# Mutating a minibinder against ribosome-binding factor A

The target was ribosome-binding factor A from sulfur-oxidizing symbionts.

Target sequence: MSDFKRSDRIGPAIQRLLSEFLPRLKMPPPGLVTFQEVRVASDLSHAKVYYTVLGAEVEDAQENLKHNAGSLRHMLSKEMKLRTVPELHFVHDATLEEGNRLQGLIEKAVESDRHADEQSPEETEDR

Starting binder sequence: QFYFFYFGNLSDRNFRRAARTLRRNGFSPRAIRVIRHLAREYRGETVSARRLWELIREYLRSQ

The predicted pose of the binder on its target:
């Protein structure tokens, strides 16, 4: 019971830390990368790190992340002070949830600027 | 929930390839221009969703 609750808390922490570690890699991944979810085994032996990539090929991002897995694990061990640091297994998330989220942010910003543009001298057409 | 975006080399060597991928994912030409700008200015950085929204707004106002 308590171990289950602890592993639920560890996943989000790993997700945030891995996101912050990416810029520090000697050869960071290509594209726009976002870690969606981290699922940690109850015995902390391994973690599945679900990610998305836009603007680059999934194969290239996957190979890069596999190459960097040891370095990322080492950085986790220094930050988390865990007795057992899970092995990292990167899994591409085939869904487009992150793309939809990014597009939503862009659309919100566009709508804000469109409201300001209502003071344009252009004619208003009623329909 | 915390969402972070790492800006890798979107425009490195092959911007047309990056743009094609973004269009396949439903991004408009305007959205792709925004992403290109951010990828150039914040290359190698991780940005939170909240900060990203602010950066998008700042860019659009400057256009």
């Amino acid at each position: 019971m308590s171990d289950f609750k602890r592993s639920d808390r560890i996943g989000p922490a790993i997700q945030r830390l891995l996101s912050e570690f990416l810029p520090r890699l000697k050869m960071p991944p290509p594209g726009l990368v976002t870690f969606q979810e981290v699922r940690v085994a109850s015995d902390l032996s391994h973690a599945k790190v679900y990610y998305t990539v836009l603007g680059a090929e999934v194969e290239d991002a996957q190979e890069n992340l596999k190459h960097n897995a040891g370095s990322l694990r080492h950085m986790l061990s220094k930050e988390m002070k865990l007795r057992t640091v899970p092995e990292l297994h990167f899994v591409h998330d085939a869904t487009l949830e992150e793309g939809n989220r990014l597009q939503g942010l862009i659309e919100k910003a566009v709508e804000s600027d469109r409201h300001a543009d209502e003071q344009s001298p252009e004619e208003t057409e009623d329909r | 929930q915390f969402y972070f975006f790492y800006f890798g080399n979107l425009s490195d060597r092959n911007f047309r390839r990056a743009a094609r991928t973004l269009r396949r994912n439903g991004f408009s030409p305007r959205a792709i221009r925004v992403i290109r700008h951010l990828a150039r200015e914040y290359r190698g950085e991780t940005v939170s969703a909240r900060r990203l929204w602010e950066l998008i707004r700042e860019y659009l106002r400057s256009q």

All structures and binding outcomes here were predicted by computation, not measured in an assay.

## Round 1: Y6N

In predicted binding, Y6N made the binder far inferior to the parent sequence, which was retained. Tyr6, on the binder's first strand, had nestled against target Leu22, Pro23, Pro28, Pro29 and Val33, sharing a backbone hydrogen bond with Val33. The mutant could not be placed reliably, probably because a small polar amide cannot cover this nonpolar patch.

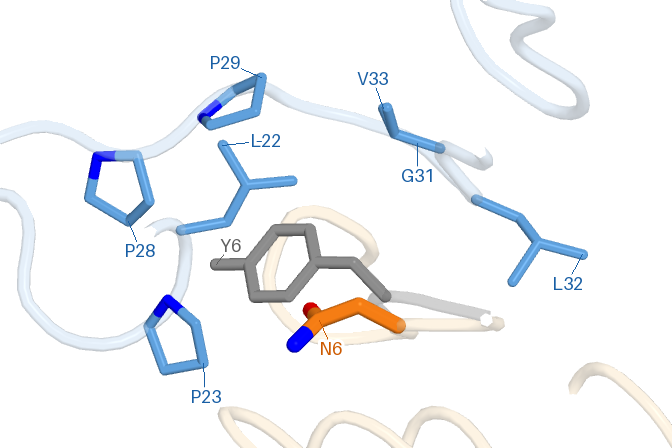
Y6N overlaid on the parent pose, with the old side chain gray, the new one orange and target residues, including Leu22, Pro23 and Val33, blue. Here and below, any dashes link polar atoms that lie close in one sampled model; the discussion ignores those that don't recur across predictions.

## Round 2: F4L/Y6L/I35M/L60H

F4L/Y6L/I35M/L60H was a large predicted regression and was discarded. No dependable complex emerged. Besides Tyr6, it replaced binder Phe4 (against target Arg16 and Ser19), Ile35 (against Leu102 and Ile106) and Leu60 (against Ala109 and Val110). Losing the tyrosine again was a plausible cause, though not an isolated one.

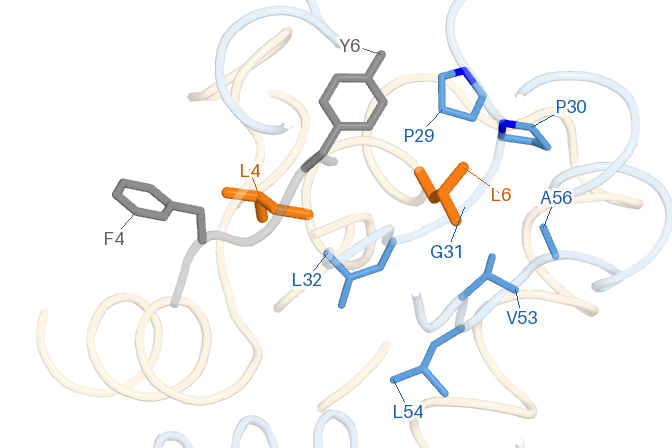
Y6L and F4L overlaid on the parent pose, with target Pro29, Gly31 and Leu32.

## Round 3: F27Y/R30K/E45R/L60M

Swapped into the parent sequence, F27Y/R30K/E45R/L60M severely impaired modelled binding and was dropped. Binder Phe27 had sat among target Leu54, Gly99, Leu102 and Gln103, where an added hydroxyl might be costly to bury. Binder Arg30 and Leu60 had both met target Val110. With the mutant's placement uncertain, no single mutation could be blamed.

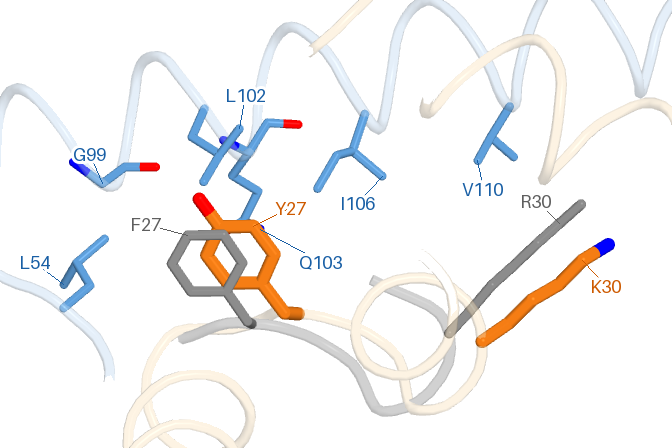
F27Y and R30K overlaid on the parent pose, with target Leu54, Leu102 and Val110.

## Round 4: L10F

L10F made the binder superior in computed binding and was carried forward. In a binder loop, leucine had contacted target Gly31 and Gly55, whereas phenylalanine lay against Gly31 and Leu32. A flat ring may better suit the backbone left exposed by glycine while also reaching the neighbouring leucine.

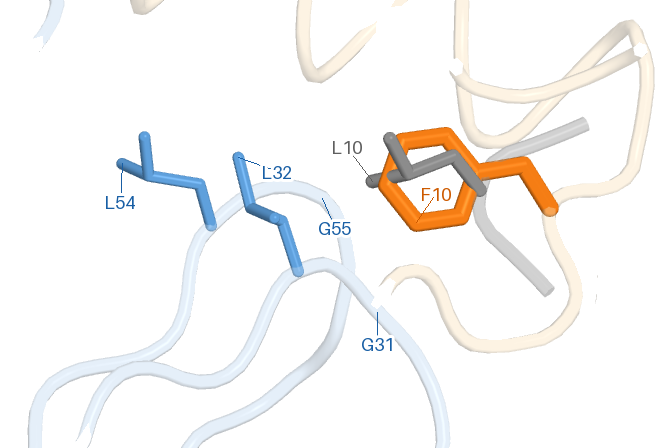
L10F beside target Gly31, Leu32, Leu54 and Gly55.

## Round 5: T21N

T21N brought a large predicted improvement and joined the parent sequence. Thr21, in the binder's first helix, had made no lasting contact. Asparagine rested on target Gly55 and hydrogen-bonded to the backbone of Gly55 and Ala56, presumably thanks to its longer reach.

Elsewhere, binder Arg24 gained a salt bridge to target Glu57, and binder Asn25 met target Leu54. Binder Tyr3 lost its hydrogen bond to target Arg101, and binder Leu52 loosened from target Leu105.

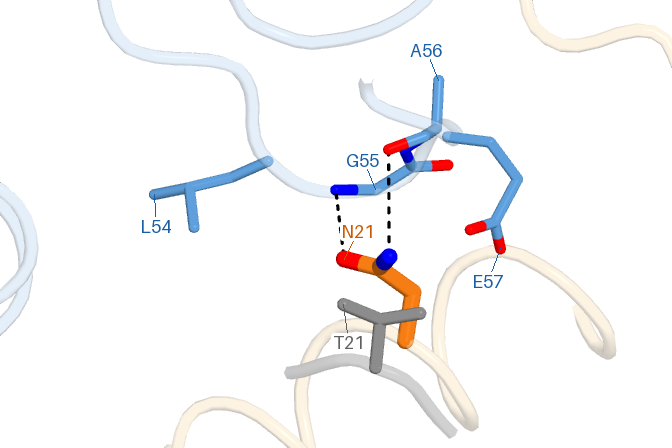
T21N with target Gly55, Ala56 and Glu57, the old binder overlaid on the new pose.

## Round 6: G44A

Introducing G44A sharply weakened predicted binding, so glycine stayed. Gly44, on the binder's second strand, had only grazed target Pro23, and contacts did not explain why the mutant lacked a credible pose. The binder's fold may need glycine's backbone freedom here.

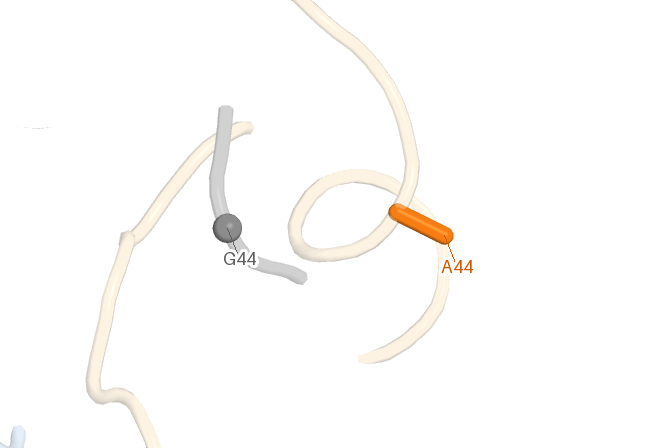
G44A overlaid on the parent pose, with no target residue near enough to show.

## Round 7: F4Y/N25H/A49E/R57L

In modelled binding, F4Y/N25H/A49E/R57L surpassed the parent sequence, and all four mutations were kept. In the binder's third helix, Ala49 had only brushed target Leu105; glutamate leaned on it and formed a salt bridge with target Arg101. Binder Tyr4, His25 and Leu57 preserved their predecessors' contacts, and Tyr3 newly reached target Thr34. The charge pair was an attractive explanation, but was never tested alone.

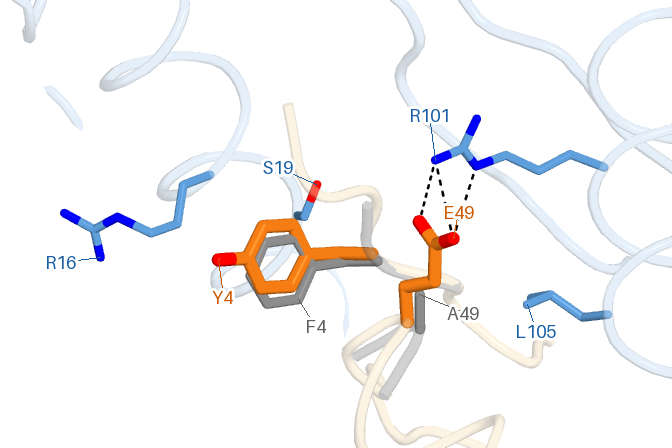
F4Y and A49E with target Arg16, Ser19, Arg101 and Leu105.

## Round 8: Y4K/F7D/R24L/L57I

Y4K/F7D/R24L/L57I marked a steep computed decline and was rejected. No trustworthy pose was found. Charges replaced binder Tyr4, formerly beside target Arg16, and binder Phe7, formerly on target Leu32, while leucine could not reproduce binder Arg24's salt bridge to target Glu57. Any of these could have contributed.

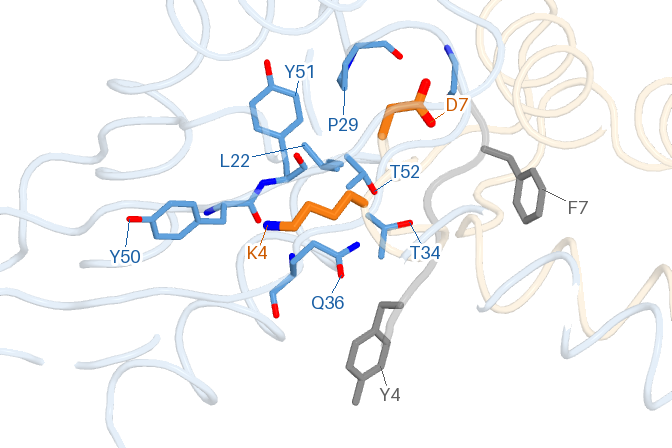
Y4K and F7D overlaid on the parent pose, with target Leu22, Pro29, Gly31 and Thr34.

## Round 9: G8Y

Placed in the parent sequence, G8Y greatly reduced expected binding and was not kept. Tyrosine in this binder loop touched target Leu32 but forfeited glycine's backbone hydrogen bond with target Gly31. Although binder Asn9 gained hydrogen bonds to the backbone of target Pro28 and Pro29, binder Tyr4 left target Arg16 and Ser19, suggesting that the added bulk displaced the strand.

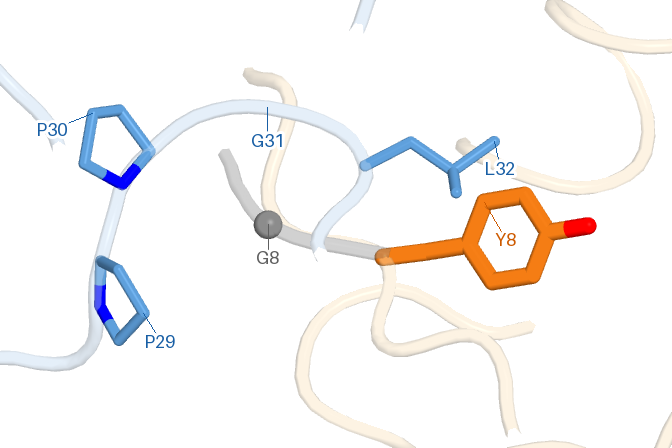
G8Y beside target Pro29, Pro30, Gly31 and Leu32.

## Round 10: F2P/N9G/F10L/N21H

F2P/N9G/F10L/N21H left the binder inferior in predicted binding and was set aside. Binder positions 2 and 9 were peripheral, and His21 kept the hydrogen bond to target Gly55 while also meeting target Leu54. Reverting binder Phe10 to leucine surrendered contact with target Leu32, a likely cost given round 4, although the other mutations may have shared in it.

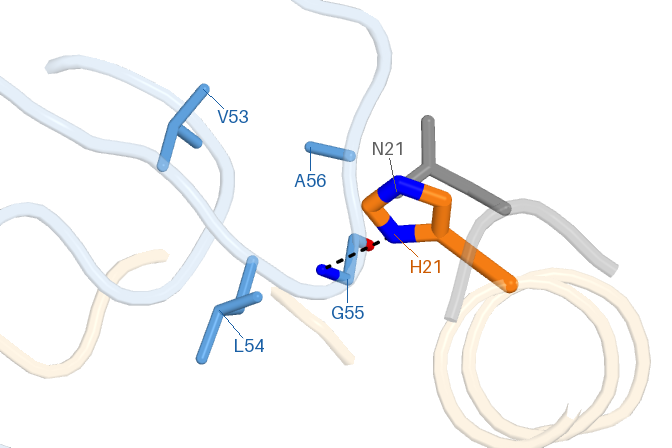
N21H beside target Val53, Leu54, Gly55 and Ala56.

## Round 11: S28W

S28W was a major predicted setback, and the parent sequence stood. Ser28, in a binder loop, had scarcely reached target Gln103, and the mutant had no well-defined placement. That slight contact explained little, though tryptophan may simply have been too large.

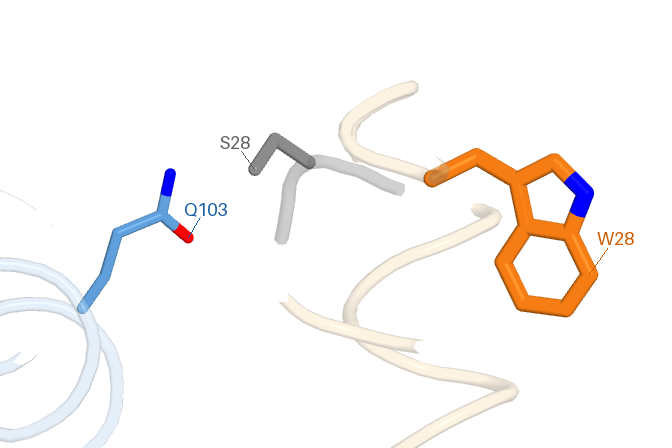
S28W overlaid on the parent pose, beside target Gln103.

## Round 12: F5V

Substituting F5V left computed binding about the same, and the mutation was not adopted. Phe5, on the binder's first strand, had pressed against target Leu32 and Leu102, whereas valine only skimmed Leu32, Val33 and Thr34. Binder Tyr3 perhaps compensated by contacting target Leu102 and hydrogen-bonding to its backbone. Binder Arg30 also came near the like-charged target Arg114.

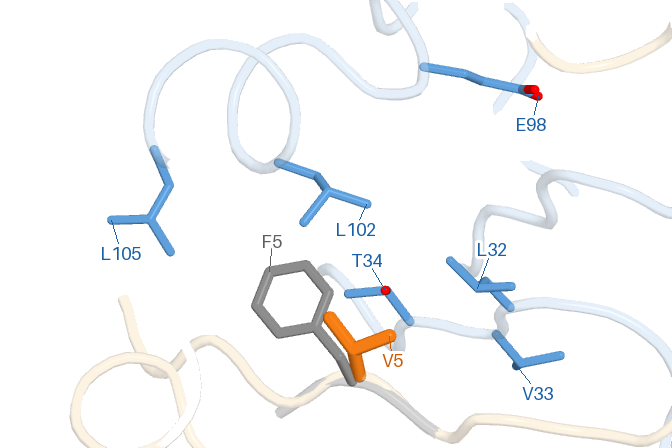
F5V with target Leu32, Val33, Thr34 and Leu102.

## Round 13: F7Q

In expected binding, F7Q fell far below the parent sequence and was discarded. Phe7, on the binder's first strand, had covered target Leu32; with glutamine, no convincing complex was obtained. This lone mutation suggested that the position needs a hydrophobic side chain, consistent with round 8.

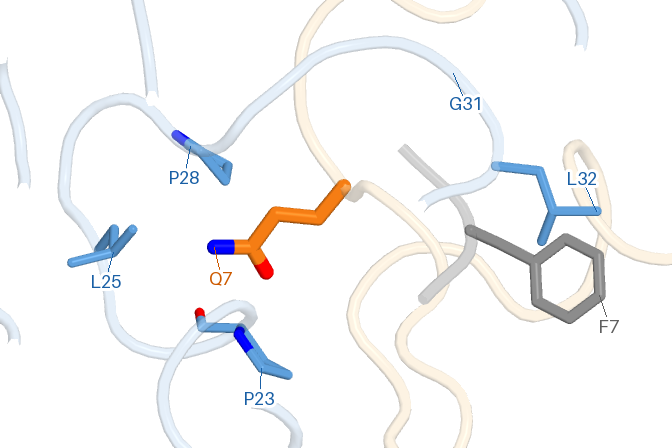
F7Q overlaid on the parent pose, with target Pro28, Gly31 and Leu32.

## Round 14: Y6F/F7Y/R24M/R30F

Y6F/F7Y/R24M/R30F was a severe modelled regression and went no further. Binder positions 6 and 7 stayed aromatic, one losing a hydroxyl and the other gaining one. The arginines that had engaged target Glu57 and Val110 both became nonpolar. The pose was unresolved and the causes inseparable, but keeping the rings was evidently not enough.

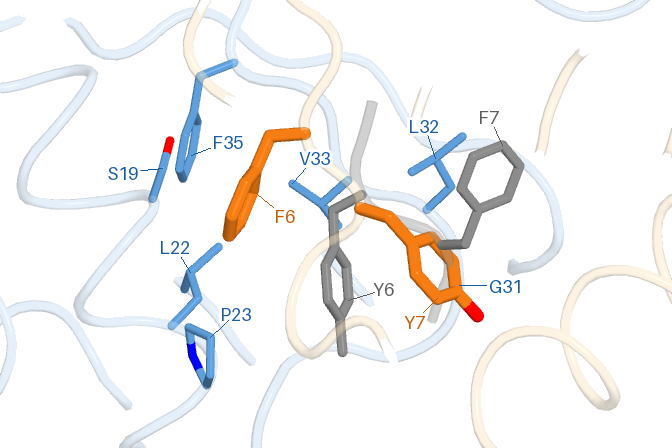
Y6F and F7Y with target Leu22, Pro23, Leu32 and Val33.

## Round 15: Y3R/L22I/F27W/R61F

Built into the parent sequence, Y3R/L22I/F27W/R61F strongly impaired predicted binding and was rejected. Binder Arg3 put a positive charge beside target Arg101. Binder Trp27 reached target Ile106 but lost phenylalanine's contact with Gly99 and backbone hydrogen bond to Gln103. Binder Asn21 and His25 also released target Gly55 and Leu54. Repulsion and lost contacts apparently outweighed new polar links to target Glu107 and Asp113.

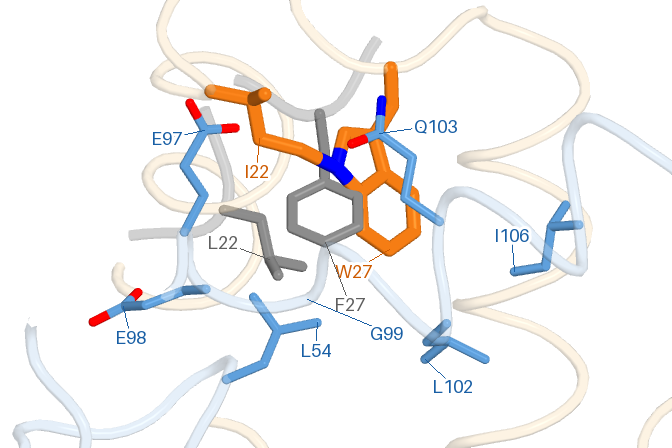
F27W and L22I with target Leu54, Gly99, Leu102, Gln103 and Ile106.

## Round 16: F2L/S28D/I56Y/L57M

F2L/S28D/I56Y/L57M made the binder much poorer in computed binding and was dropped. In its third helix, Ile56 had fitted against target Leu105, Ile106 and Ala109; tyrosine instead met Ala109 and Val110. Binder position 57 moved from target Ala109 to Ser112, while the distant binder Phe10 lost target Leu32. The larger ring may have shifted the whole binder, though it was not tested alone.

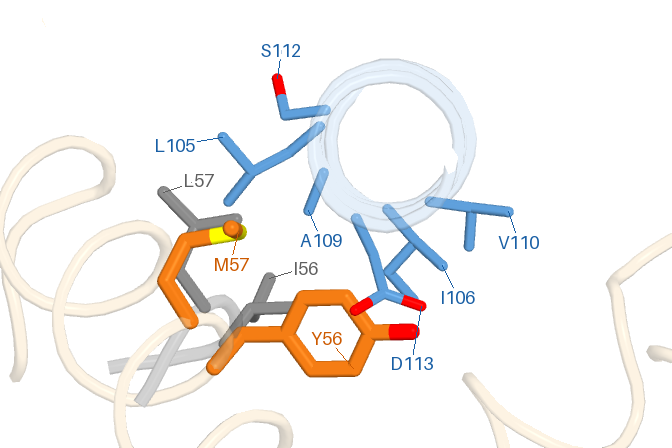
I56Y and L57M with target Leu105, Ile106, Ala109, Val110 and Ser112.

## Round 17: L52E

L52E was a large step backward in predicted binding and was not retained. Leu52, in the binder's third helix, had lain at the fringe of target Leu102 and Leu105, and the mutant could not be positioned with confidence. A charge in these nonpolar surroundings probably disturbed either the interface or the binder's own core.

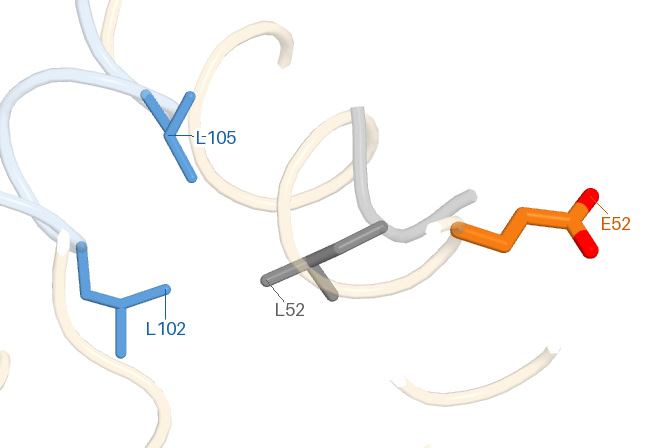
L52E overlaid on the parent pose, beside target Leu102 and Leu105.

## The final design and what the target favors

The best design came from round 7 and carried F4Y/L10F/T21N/N25H/A49E/R57L. It was predicted to bind far better than the starting binder, with a confidently modelled interface.

Final sequence: QFYYFYFGNFSDRNFRRAARNLRRHGFSPRAIRVIRHLAREYRGETVSERRLWELILEYLRSQ

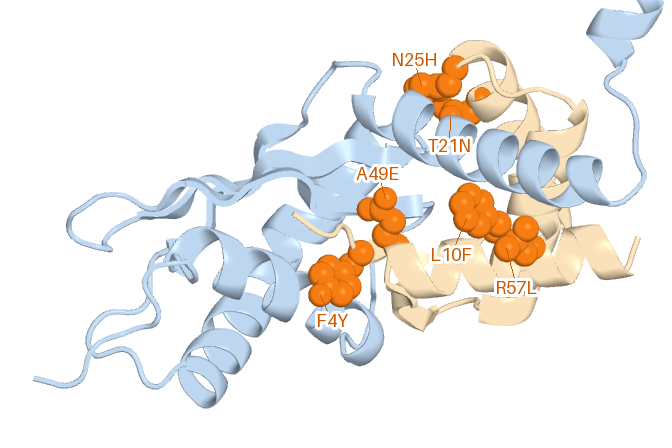
The final complex, with the target pale blue, the binder pale orange and side chains that differ from the start as orange spheres.

The predictions favored a binder strand and loop paired with the backbone of target Gly31 and Val33. On the binder, this meant Tyr6 for the proline-rich patch, hydrophobic Phe7 and Phe10 for target Leu32, and a compact Gly8. Binder Asn21, offering an amide to the backbone of target Gly55, gave the largest predicted gain.

Along the target helix from Leu102 to Val110, the models favored the binder's nonpolar Phe27, Ile35, Ile56 and Leu60. Binder Glu49 and Arg24 complemented target Arg101 and Glu57. These six positions were changed only in combinations, so their individual importance remained an inference. Binder position 5 tolerated a smaller nonpolar residue.

The predictions argued against polar, nonaromatic replacements at binder positions 6 and 7, bulky rings at 8 and 28, a negative charge at 52, and even an added methyl group at Gly44.